Designing a minibinder against sugar fermentation stimulation protein A

Target, sugar fermentation stimulation protein A from Ruminococcus sp.: MFENIKIIKTEQKYKNSRFDFYLEADDKKIFVEVKGVTLEEDGIVMFPDAPTERGLKHLNELSLCIDEGYEAYVFFIVQMNDVKYFTSNVKTHKEFAEALIKARQKGVNIIALDCDVKEDSITAMNFVEIKL

Starting binder: SDSIITLMLLAIAKALEYSDSSKFFKKLSKKFAKFFKEALKLFPEKKDEFKKVIEIFAKKTKNPELKKFLEELLKQ

Co-folded model of the target and the binder:
């Protein structure tokens, strides 16, 4: 892992993509992409809600950056409370679902977080289980 | 790692920028404010780093509601 962040850039270009953040920390170079998740059925949240060629391109290029020694993160920020788990929306965009599996296998860090408001103690954030 | 907290701050702030309803924005901003305050409490040695990432994002965001929210948060 990394500890000391020295550089933070937004909207950072890499090849044919523009990622939300680029960071330099210790001796590591890190890309971060963020996706909002609004699709839910019976507590199961999914991304995307429609075919997304841009999102697919971004995932494929995040996977490529691993080969060049970058670290990569994809955050799925879930809008709803009381979520069971996050998965890809295979019915809507099979290619994105396949790319997400490949990205994880390649070492892209995939993290889902919910927006559940908790009482006054303390993890303001909840990690959401990811089933692919 | 303590550095995941900084990434979570950035990710949630970015999701606020993309929020498509005022209800989602209000809910997520309350959660963000609580998370930020707790992060400062638990990791006082990272206070400058946490405030710096919020400050950078506040300066660069084109969402005026988010900009105001982040600037007010930094005053506390």
């Amino acid at each position: 892992m990394f500890e000391n962040i020295k550089i933070i850039k937004t909207e950072q270009k890499y090849k044919n993509s523009r990622f939300d953040f680029y960071l330099e920390a210790d001796d590591k170079k890190i890309f971060v992409e963020v996706k909002g998740v609004t699709l839910e059925e019976d507590g199961i949240v999914m991304f995307p809600d429609a075919p997304t060629e841009r999102g697919l391109k971004h995932l494929n290029e995040l996977s490529l950056c691993i080969d060049e020694g970058y670290e990569a993160y994809v955050f799925f920020i879930v809008q709803m409370n009381d979520v069971k788990y996050f998965t890809s929306n295979v019915k809507t965009h099979k290619e994105f679902a396949e790319a997400l599996i490949k990205a994880r296998q390649k070492g892209v860090n995939i993290i889902a977080l919910d927006c559940d408001v908790k009482e006054d103690s303390i993890t303001a954030m909840n990690f959401v289980e990811i089933k692919l | 790692s303590d550095s995941i907290i900084t990434l979570m701050l950035l990710a949630i702030a970015k999701a606020l920028e993309y929020s498509d309803s005022s209800k989602f924005f209000k809910k997520l901003s309350k959660k963000f404010a609580k998370f930020f305050k707790e992060a400062l409490k638990l990791f006082p040695e990272k206070k400058d780093e946490f405030k710096k990432v919020i400050e950078i994002f506040a300066k660069k965001t084109k969402n005026p509601e988010l900009k105001k929210f982040l600037e007010e948060l930094l005053k506390q």

The site is a largely hydrophobic stretch of strands and bordering loops, including target Phe21, Leu23, Val34, Tyr73, Phe75, Ile77 and Leu113. Helix 1 of the 76-residue binder lies across it and reaches an acidic pair, target Glu11 and Asp20. Helix 2 meets the loop region around target Cys115 and Met125, while helix 3 runs beside target Ile5 and Ile8.

All structures and binding outcomes here come from computational prediction, with none measured in the laboratory. Each mutant is made from and compared with the template, meaning the best design so far. Target residues are labelled as such, and all others belong to the binder.

1. Q: What does Phe35→Met, in helix 2, do to the starting design? A: It is predicted to strengthen binding, and this mutant becomes the template. Phe35 rests on target Met125, whereas the flexible methionine only grazes target Thr123 and Ala124. Tyr18 also loses its hydrogen bond to target Asp20, so the contacts do not explain the gain.

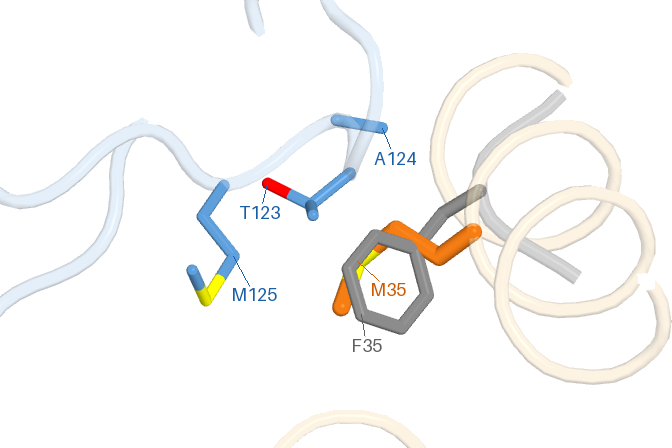
Phe35→Met, with the old side chain in gray, the new one in orange, and target Thr123, Ala124 and Met125 in blue. These views use one predicted model apiece and draw its polar contacts as dashes; the discussion ignores those that don't recur across predictions.

2. Q: How does Ser1→Gly, at the binder's N-terminus, fare? A: Predicted affinity is essentially unchanged, and the template stays. Serine lies against target Met1, which glycine hardly reaches, suggesting that this terminal contact contributes little.

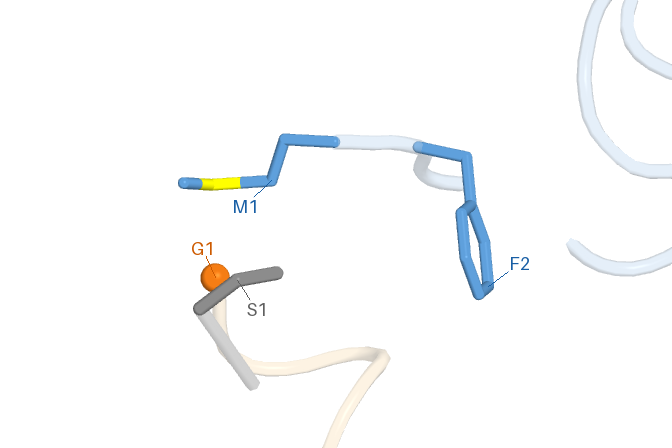
Ser1→Gly beside target Met1 and Phe2.

3. Q: What follows from Ala15→Met in helix 1? A: The substitution is computed to be about neutral and is not kept. Methionine retains alanine's contact with target Ile77 and extends to target Val34 and Gly36, while Lys60 loses a hydrogen bond to target Thr10. There seems to be room here, but no clear reward for filling it.

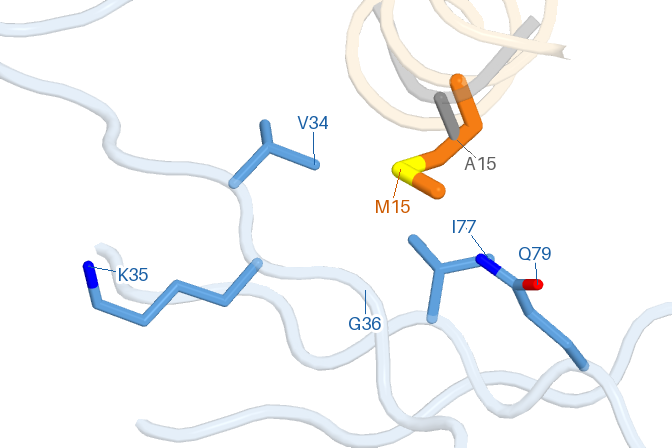
Ala15→Met with target Val34, Gly36 and Ile77.

4. Q: What is the effect of Leu7→Trp + Ile12→Ala + Lys14→Phe + Met35→Asp? A: Predicted affinity decreases sharply, and the mutant, which has no reliable placement on the target, is dropped. In the template, Leu7 sits among target Phe2, Leu23, Tyr73 and Phe75, and Lys14 forms salt bridges with target Glu11 and Asp20. Ile12 and Met35 make little contact. Tryptophan may be too bulky and phenylalanine cannot pair with the acids, but neither effect is isolated.

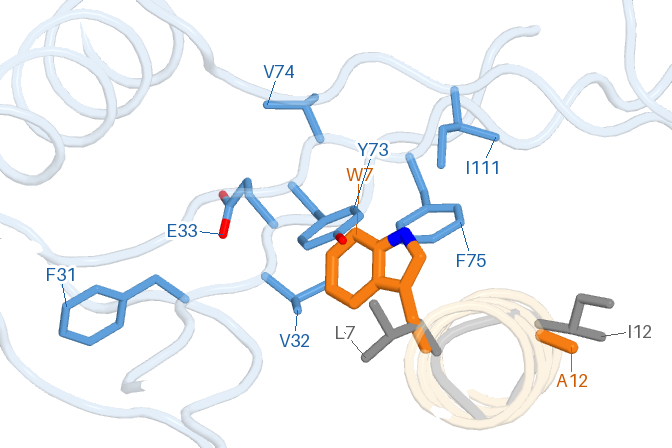
Leu7→Trp + Ile12→Ala, laid onto the template's pose, near target Val32, Tyr73 and Phe75.

5. Q: How does Tyr18→Arg + Lys46→Glu + Glu49→Gln + Val53→Ile compare? A: Predicted binding stays about level, so the template stands. Arg18 gains a salt bridge to target Asp20 and a hydrogen bond to the backbone of target Val34, and Ile53 meets target Ile5 and Ile8 more fully than valine does. Position 46 trades a hydrogen bond to target Glu3 for contact with target Met1, and position 49 moves its hydrogen bond from the backbone of target Ile5 to that of target Phe2. Losses elsewhere, including Leu10 against target Ile8, may offset the gains.

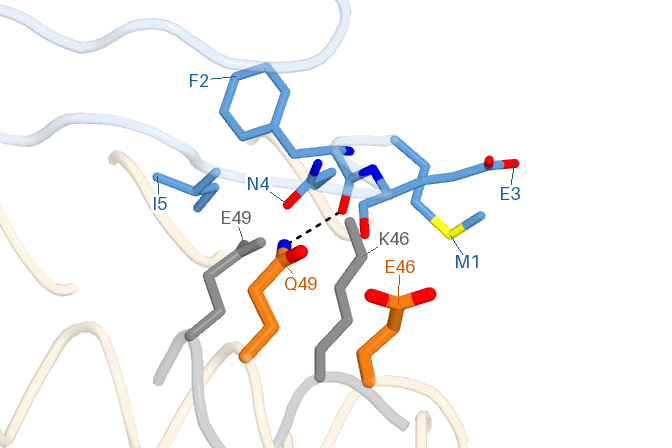
Lys46→Glu + Glu49→Gln beside target Met1 through Ile5.

6. Q: What happens with Ser3→Ala + Leu7→Lys + Lys30→Glu + Lys60→Arg? A: The calculation strongly disfavors this mutant and finds no dependable complex, so it is discarded. Ala3 lacks the hydroxyl that serine offers the backbone of target Phe2 and Glu3. Lys30 only brushes the target in the template, and Lys60 hydrogen-bonds to target Thr10. A charge in Leu7's hydrophobic pocket is a plausible cause, though the other substitutions may contribute.

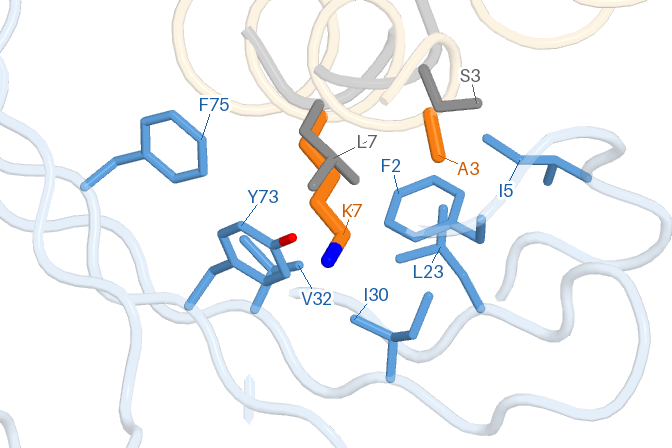
Ser3→Ala + Leu7→Lys, laid onto the template's pose, with target Phe2, Leu23, Tyr73 and Phe75.

7. Q: What does Ile4→Leu + Glu38→Asn + Lys52→Phe + Ile56→Val do? A: It is predicted to boost binding and becomes the template. Phe52 gives up lysine's hydrogen bond to the backbone of target Lys6 and lies against target Ile5, Lys6 and Ile8, a mostly nonpolar patch that plausibly suits a ring. Val56 keeps the contact with target Ile8, Leu4 reaches target Met1, and position 38 remains peripheral. The binder also shifts, bringing Leu7 to target Val32 and Tyr18 to target Val34, so no single substitution can take the credit.

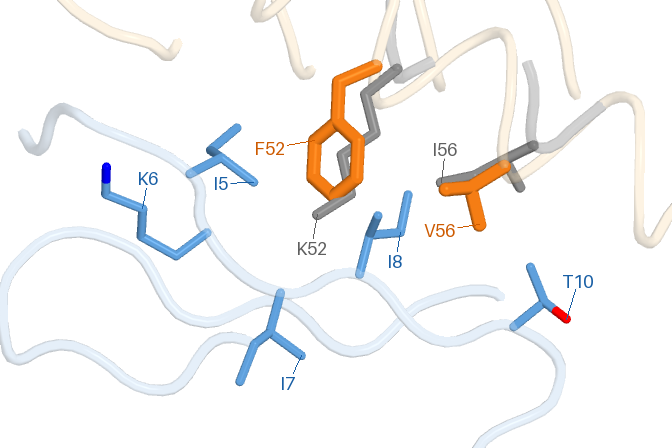
Lys52→Phe + Ile56→Val with target Ile5, Lys6 and Ile8.

8. Q: What is the result of Leu7→Tyr + Leu28→Arg + Val53→Glu + Phe57→Tyr? A: The set is predicted to weaken binding greatly and is not kept. The binder moves, and Tyr7 loses leucine's contacts with target Val32 and Tyr73 while reaching target Ile5 and Phe21. In helix 3, position 53 lets go of target Ile5 and Ile8, and position 57 of target Phe21. Arg28 gains a hydrogen bond to the backbone of target Gln79, but polar groups at hydrophobic contacts probably cost more.

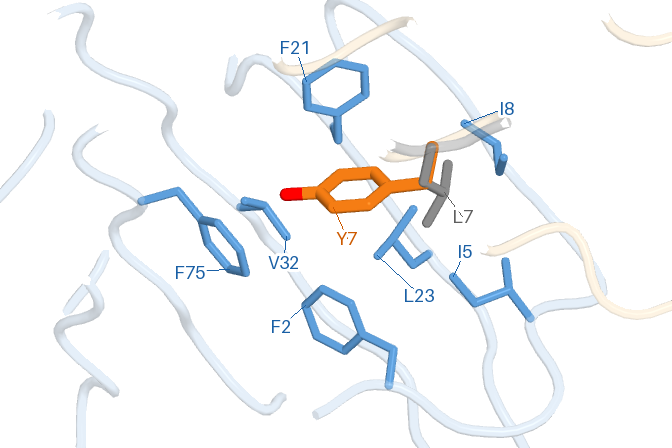
Leu7→Tyr, with the template laid onto the mutant's pose, among target Phe2, Phe21, Leu23 and Phe75.

9. Q: How does Leu7→Phe + Leu10→Glu + Phe43→Gln + Lys46→Leu fare? A: It is computed to be highly unfavorable, with no trustworthy binding arrangement, and the template stays. Phe43 and Lys46 scarcely engage the target in the template, which points toward helix 1. There, glutamate replaces a leucine that covers target Ile8 and Phe21, and phenylalanine may crowd Leu7's pocket.

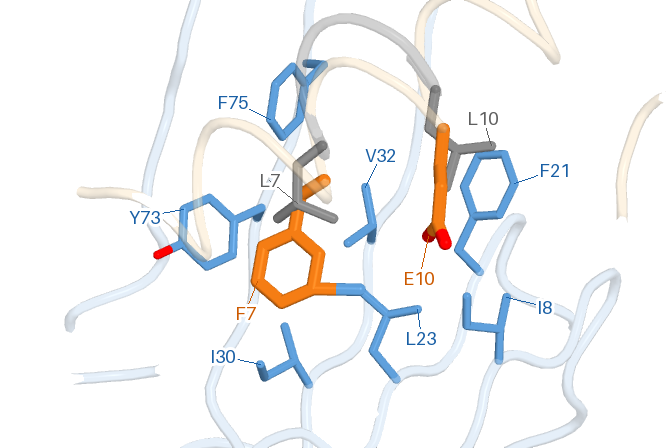
Leu7→Phe + Leu10→Glu with target Ile8, Phe21, Leu23 and Phe75.

10. Q: What follows from Ile12→Ala + Phe24→Gln + Leu42→Ile + Phe43→Tyr? A: Predicted affinity increases, and all four substitutions enter the template. Ile42 settles against target Ile122 and Thr123, in a loop that leucine only skims. Tyr43 grazes target Ala124, and position 24 stays out of steady contact. Ala12 gives up target Leu113, yet Leu4, Met8 and Ala11 gain target Tyr73, Phe75 and Ile77, respectively. A smaller residue at 12 may let helix 1 seat more closely, although it is not tested alone.

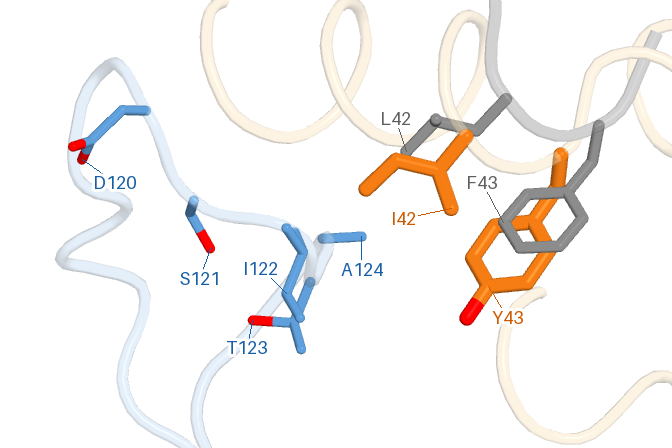
Leu42→Ile + Phe43→Tyr beside target Ile122, Thr123 and Ala124.

11. Q: What is the effect of Asn38→Thr in helix 2? A: The calculation is largely indifferent, and Asn38 stays. Threonine still meets target Val117 but loses the hydrogen bond to the backbone of target Thr123, which therefore appears dispensable.

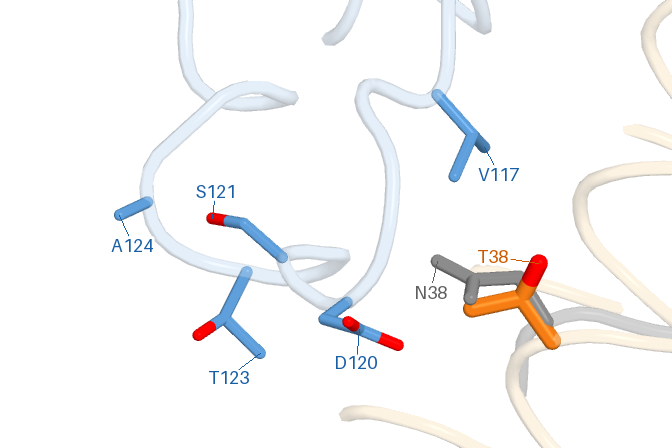
Asn38→Thr near target Val117 and Thr123.

12. Q: What happens when Met35→Phe restores the starting residue? A: Predicted affinity hardly moves, and Met35 stays. Methionine now contacts target Cys115, Val117 and Met125, while phenylalanine contacts target Cys115 and Ala124. Methionine's advantage in mutant 1 thus seems to depend on the surrounding design.

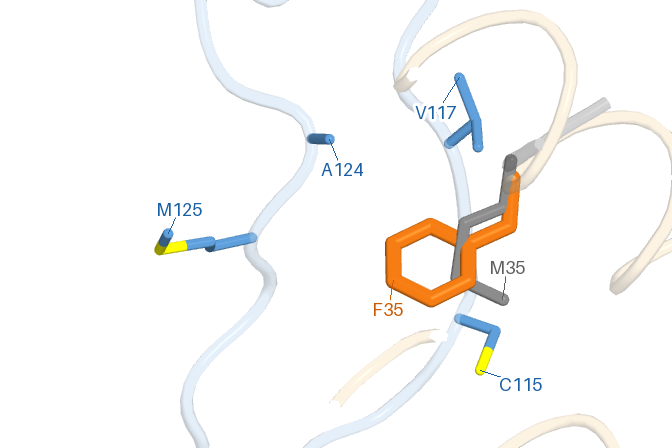
Met35→Phe with target Cys115, Val117, Ala124 and Met125.

13. Q: How does Asp2→Asn + Leu4→Ile + Leu7→Phe + Leu28→Val compare? A: It is predicted to diminish binding and is set aside. Phe7 reaches target Ile5 and Ile30 but loses target Phe2 and Val32, and the backbone hydrogen bond between Ser3 and target Phe2 disappears. Ile4 adds target Phe75, while positions 2 and 28 release target Met1 and Gln79, respectively. The substitutions cannot be separated, but every mutant replacing Leu7 is disfavored, suggesting that leucine's shape suits this pocket.

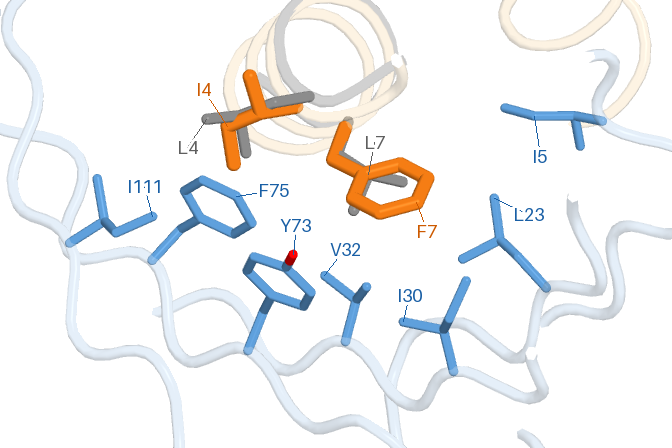
Leu4→Ile + Leu7→Phe among target Leu23, Ile30, Tyr73 and Phe75.

14. Q: What does Met8→Phe + Leu10→Phe + Ala11→Met + Ile42→Leu do? A: Predicted affinity decreases steeply, no credible complex emerges, and the template stands. In the template, Met8 and Ala11 both meet target Phe75, and Leu10 lies on target Ile8 and Phe21. Enlarging all three probably overfills the face of helix 1. Leu42 is a less likely cause, since earlier templates carry it.

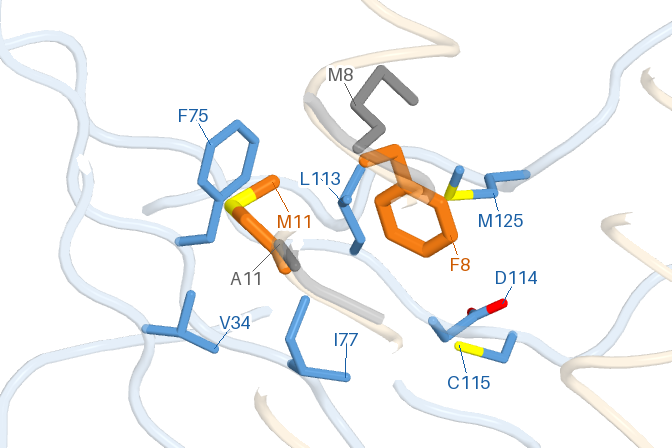
Met8→Phe + Ala11→Met, laid onto the template's pose, with target Val34, Phe75, Ile77 and Leu113.

15. Q: What is the result of Ala11→Gly in helix 1? A: The calculation disfavors it, so Ala11 stays. Alanine's methyl group nestles against target Val34, Phe75 and Ile77, which glycine hardly reaches, and Ser3 loses its hold on target Phe2. An unfilled space and glycine's lower helix propensity could both contribute.

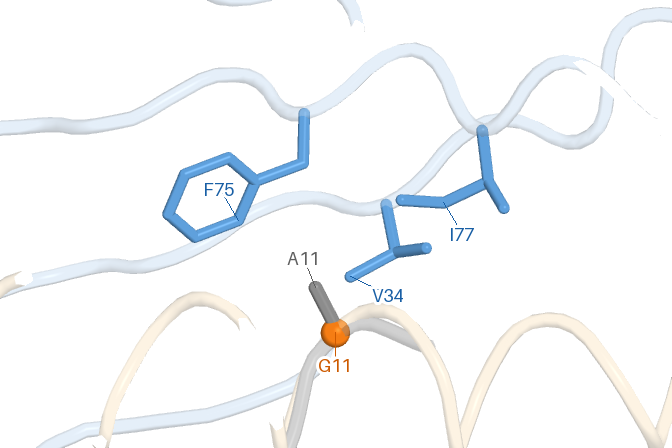
Ala11→Gly facing target Val34, Phe75 and Ile77.

16. Q: How does Leu9→Lys, also in helix 1, fare? A: It is predicted to weaken binding severely, leaving the binder's placement uncertain, and is rejected. Leu9 rests on target Met125, a modest contact for so large an effect. A charge may be poorly tolerated beside that nonpolar side chain, or may disturb the binder's own helix packing.

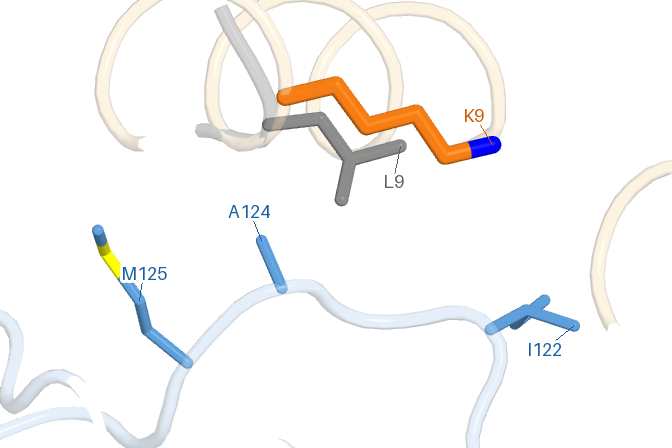
Leu9→Lys near target Ile122, Ala124 and Met125.

17. Q: What follows from Leu4→Gln + Ala12→Gly + Lys14→Arg + Phe57→Tyr? A: The combination is computed to be very unfavorable and is not kept. Gln4 loosens the contact with target Tyr73, and Gly12 loses alanine's light touch on target Ile77 and Cys115. Arg14 keeps the salt bridge to target Asp20 but not that to target Glu11, while Tyr57 still meets target Phe21. Reduced packing, the missing charge pair and a more flexible helix may add up.

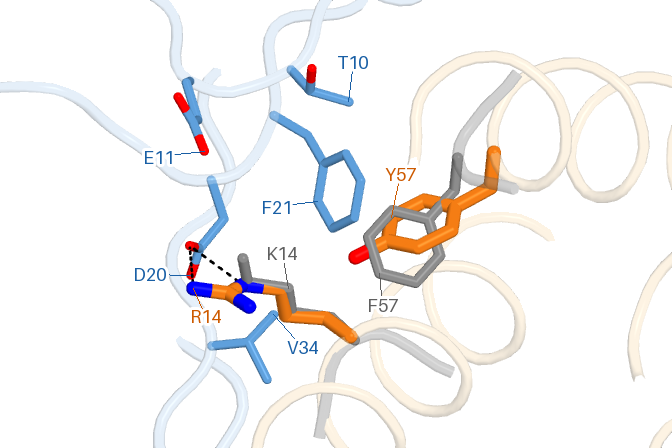
Lys14→Arg + Phe57→Tyr with target Glu11, Asp20 and Phe21.

18. Q: What happens with Ala11→Gln? A: It is predicted to diminish binding greatly, with no well-defined complex, and Ala11 stays. Glutamine is probably too long and polar for the space against target Val34, Phe75 and Ile77. Together with the glycine result, this suggests a pocket sized for a methyl group.

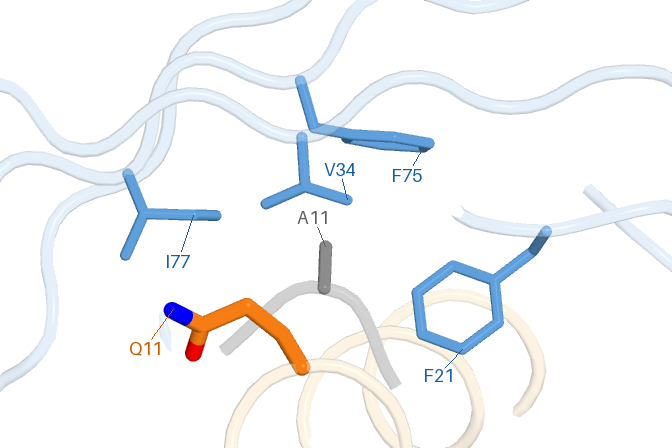
Ala11→Gln with target Phe21, Val34, Phe75 and Ile77.

19. Q: What is the effect of Met8→Tyr in helix 1? A: Predicted affinity decreases, and Met8 stays. Tyrosine keeps methionine's contacts with target Phe75, Leu113, Met125 and Phe127 and adds target Ile111. However, Asp2 loses target Met1, and Ser3 loses target Ile5 and its backbone hydrogen bond to target Phe2. The rigid ring may fit only by displacing the start of the helix.

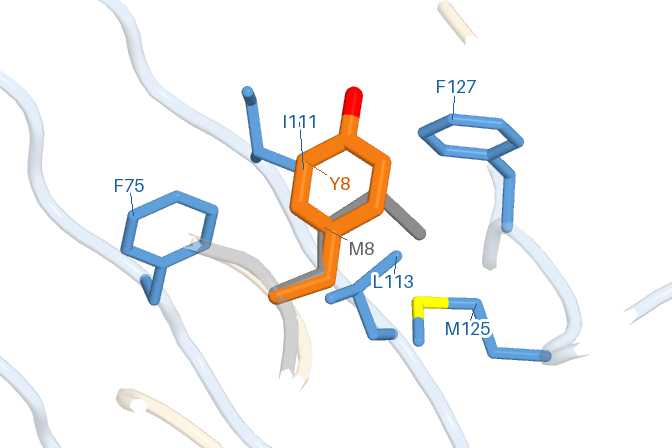
Met8→Tyr among target Phe75, Ile111, Leu113, Met125 and Phe127.

The best design overall is mutant 10, which the calculation favors far above the start. It carries Ile4→Leu + Ile12→Ala + Phe24→Gln + Phe35→Met + Glu38→Asn + Leu42→Ile + Phe43→Tyr + Lys52→Phe + Ile56→Val, and its interface is predicted with confidence.

Final binder: SDSLITLMLLAAAKALEYSDSSKQFKKLSKKFAKMFKNALKIYPEKKDEFKFVIEVFAKKTKNPELKKFLEELLKQ

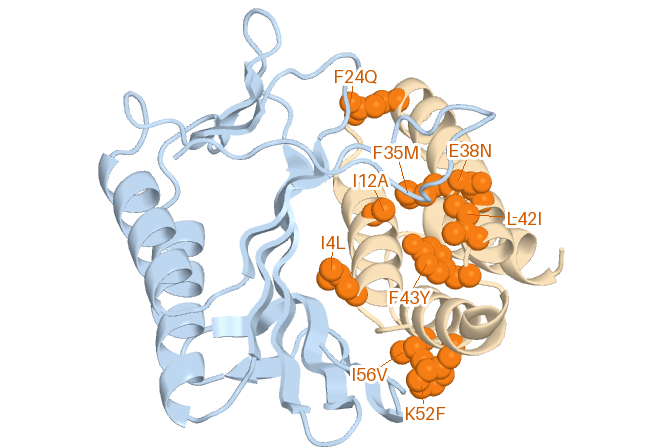
The final complex, with the target in pale blue, the binder in pale orange and side chains that differ from the start as orange spheres.

What does this target want from a binder? The predictions favor a closely fitted hydrophobic face on helix 1. Single substitutions support alanine at 11 against target Val34, Phe75 and Ile77, flexible methionine over tyrosine at 8, and leucine over lysine at 9. Combined substitutions suggest, less directly, leucines at 7 and 10 around target Leu23 and Phe21, and lysine at 14 to pair with target Glu11 and Asp20. Several disfavored mutants also lose the backbone hydrogen bond between Ser3 and target Phe2, so it appears worth preserving.

On the flanks, the favored design covers target Ile5, Ile8 and Phe21 with nonpolar Phe52, Val53, Val56 and Phe57, and sets Met35 and Ile42 against the region from target Cys115 to Met125. Positions 1, 15, 35 and 38 show some tolerance. The predictions argue against putting charges, glycine or bulkier side chains on the central hydrophobic face of helix 1, even when a larger residue touches more of the target.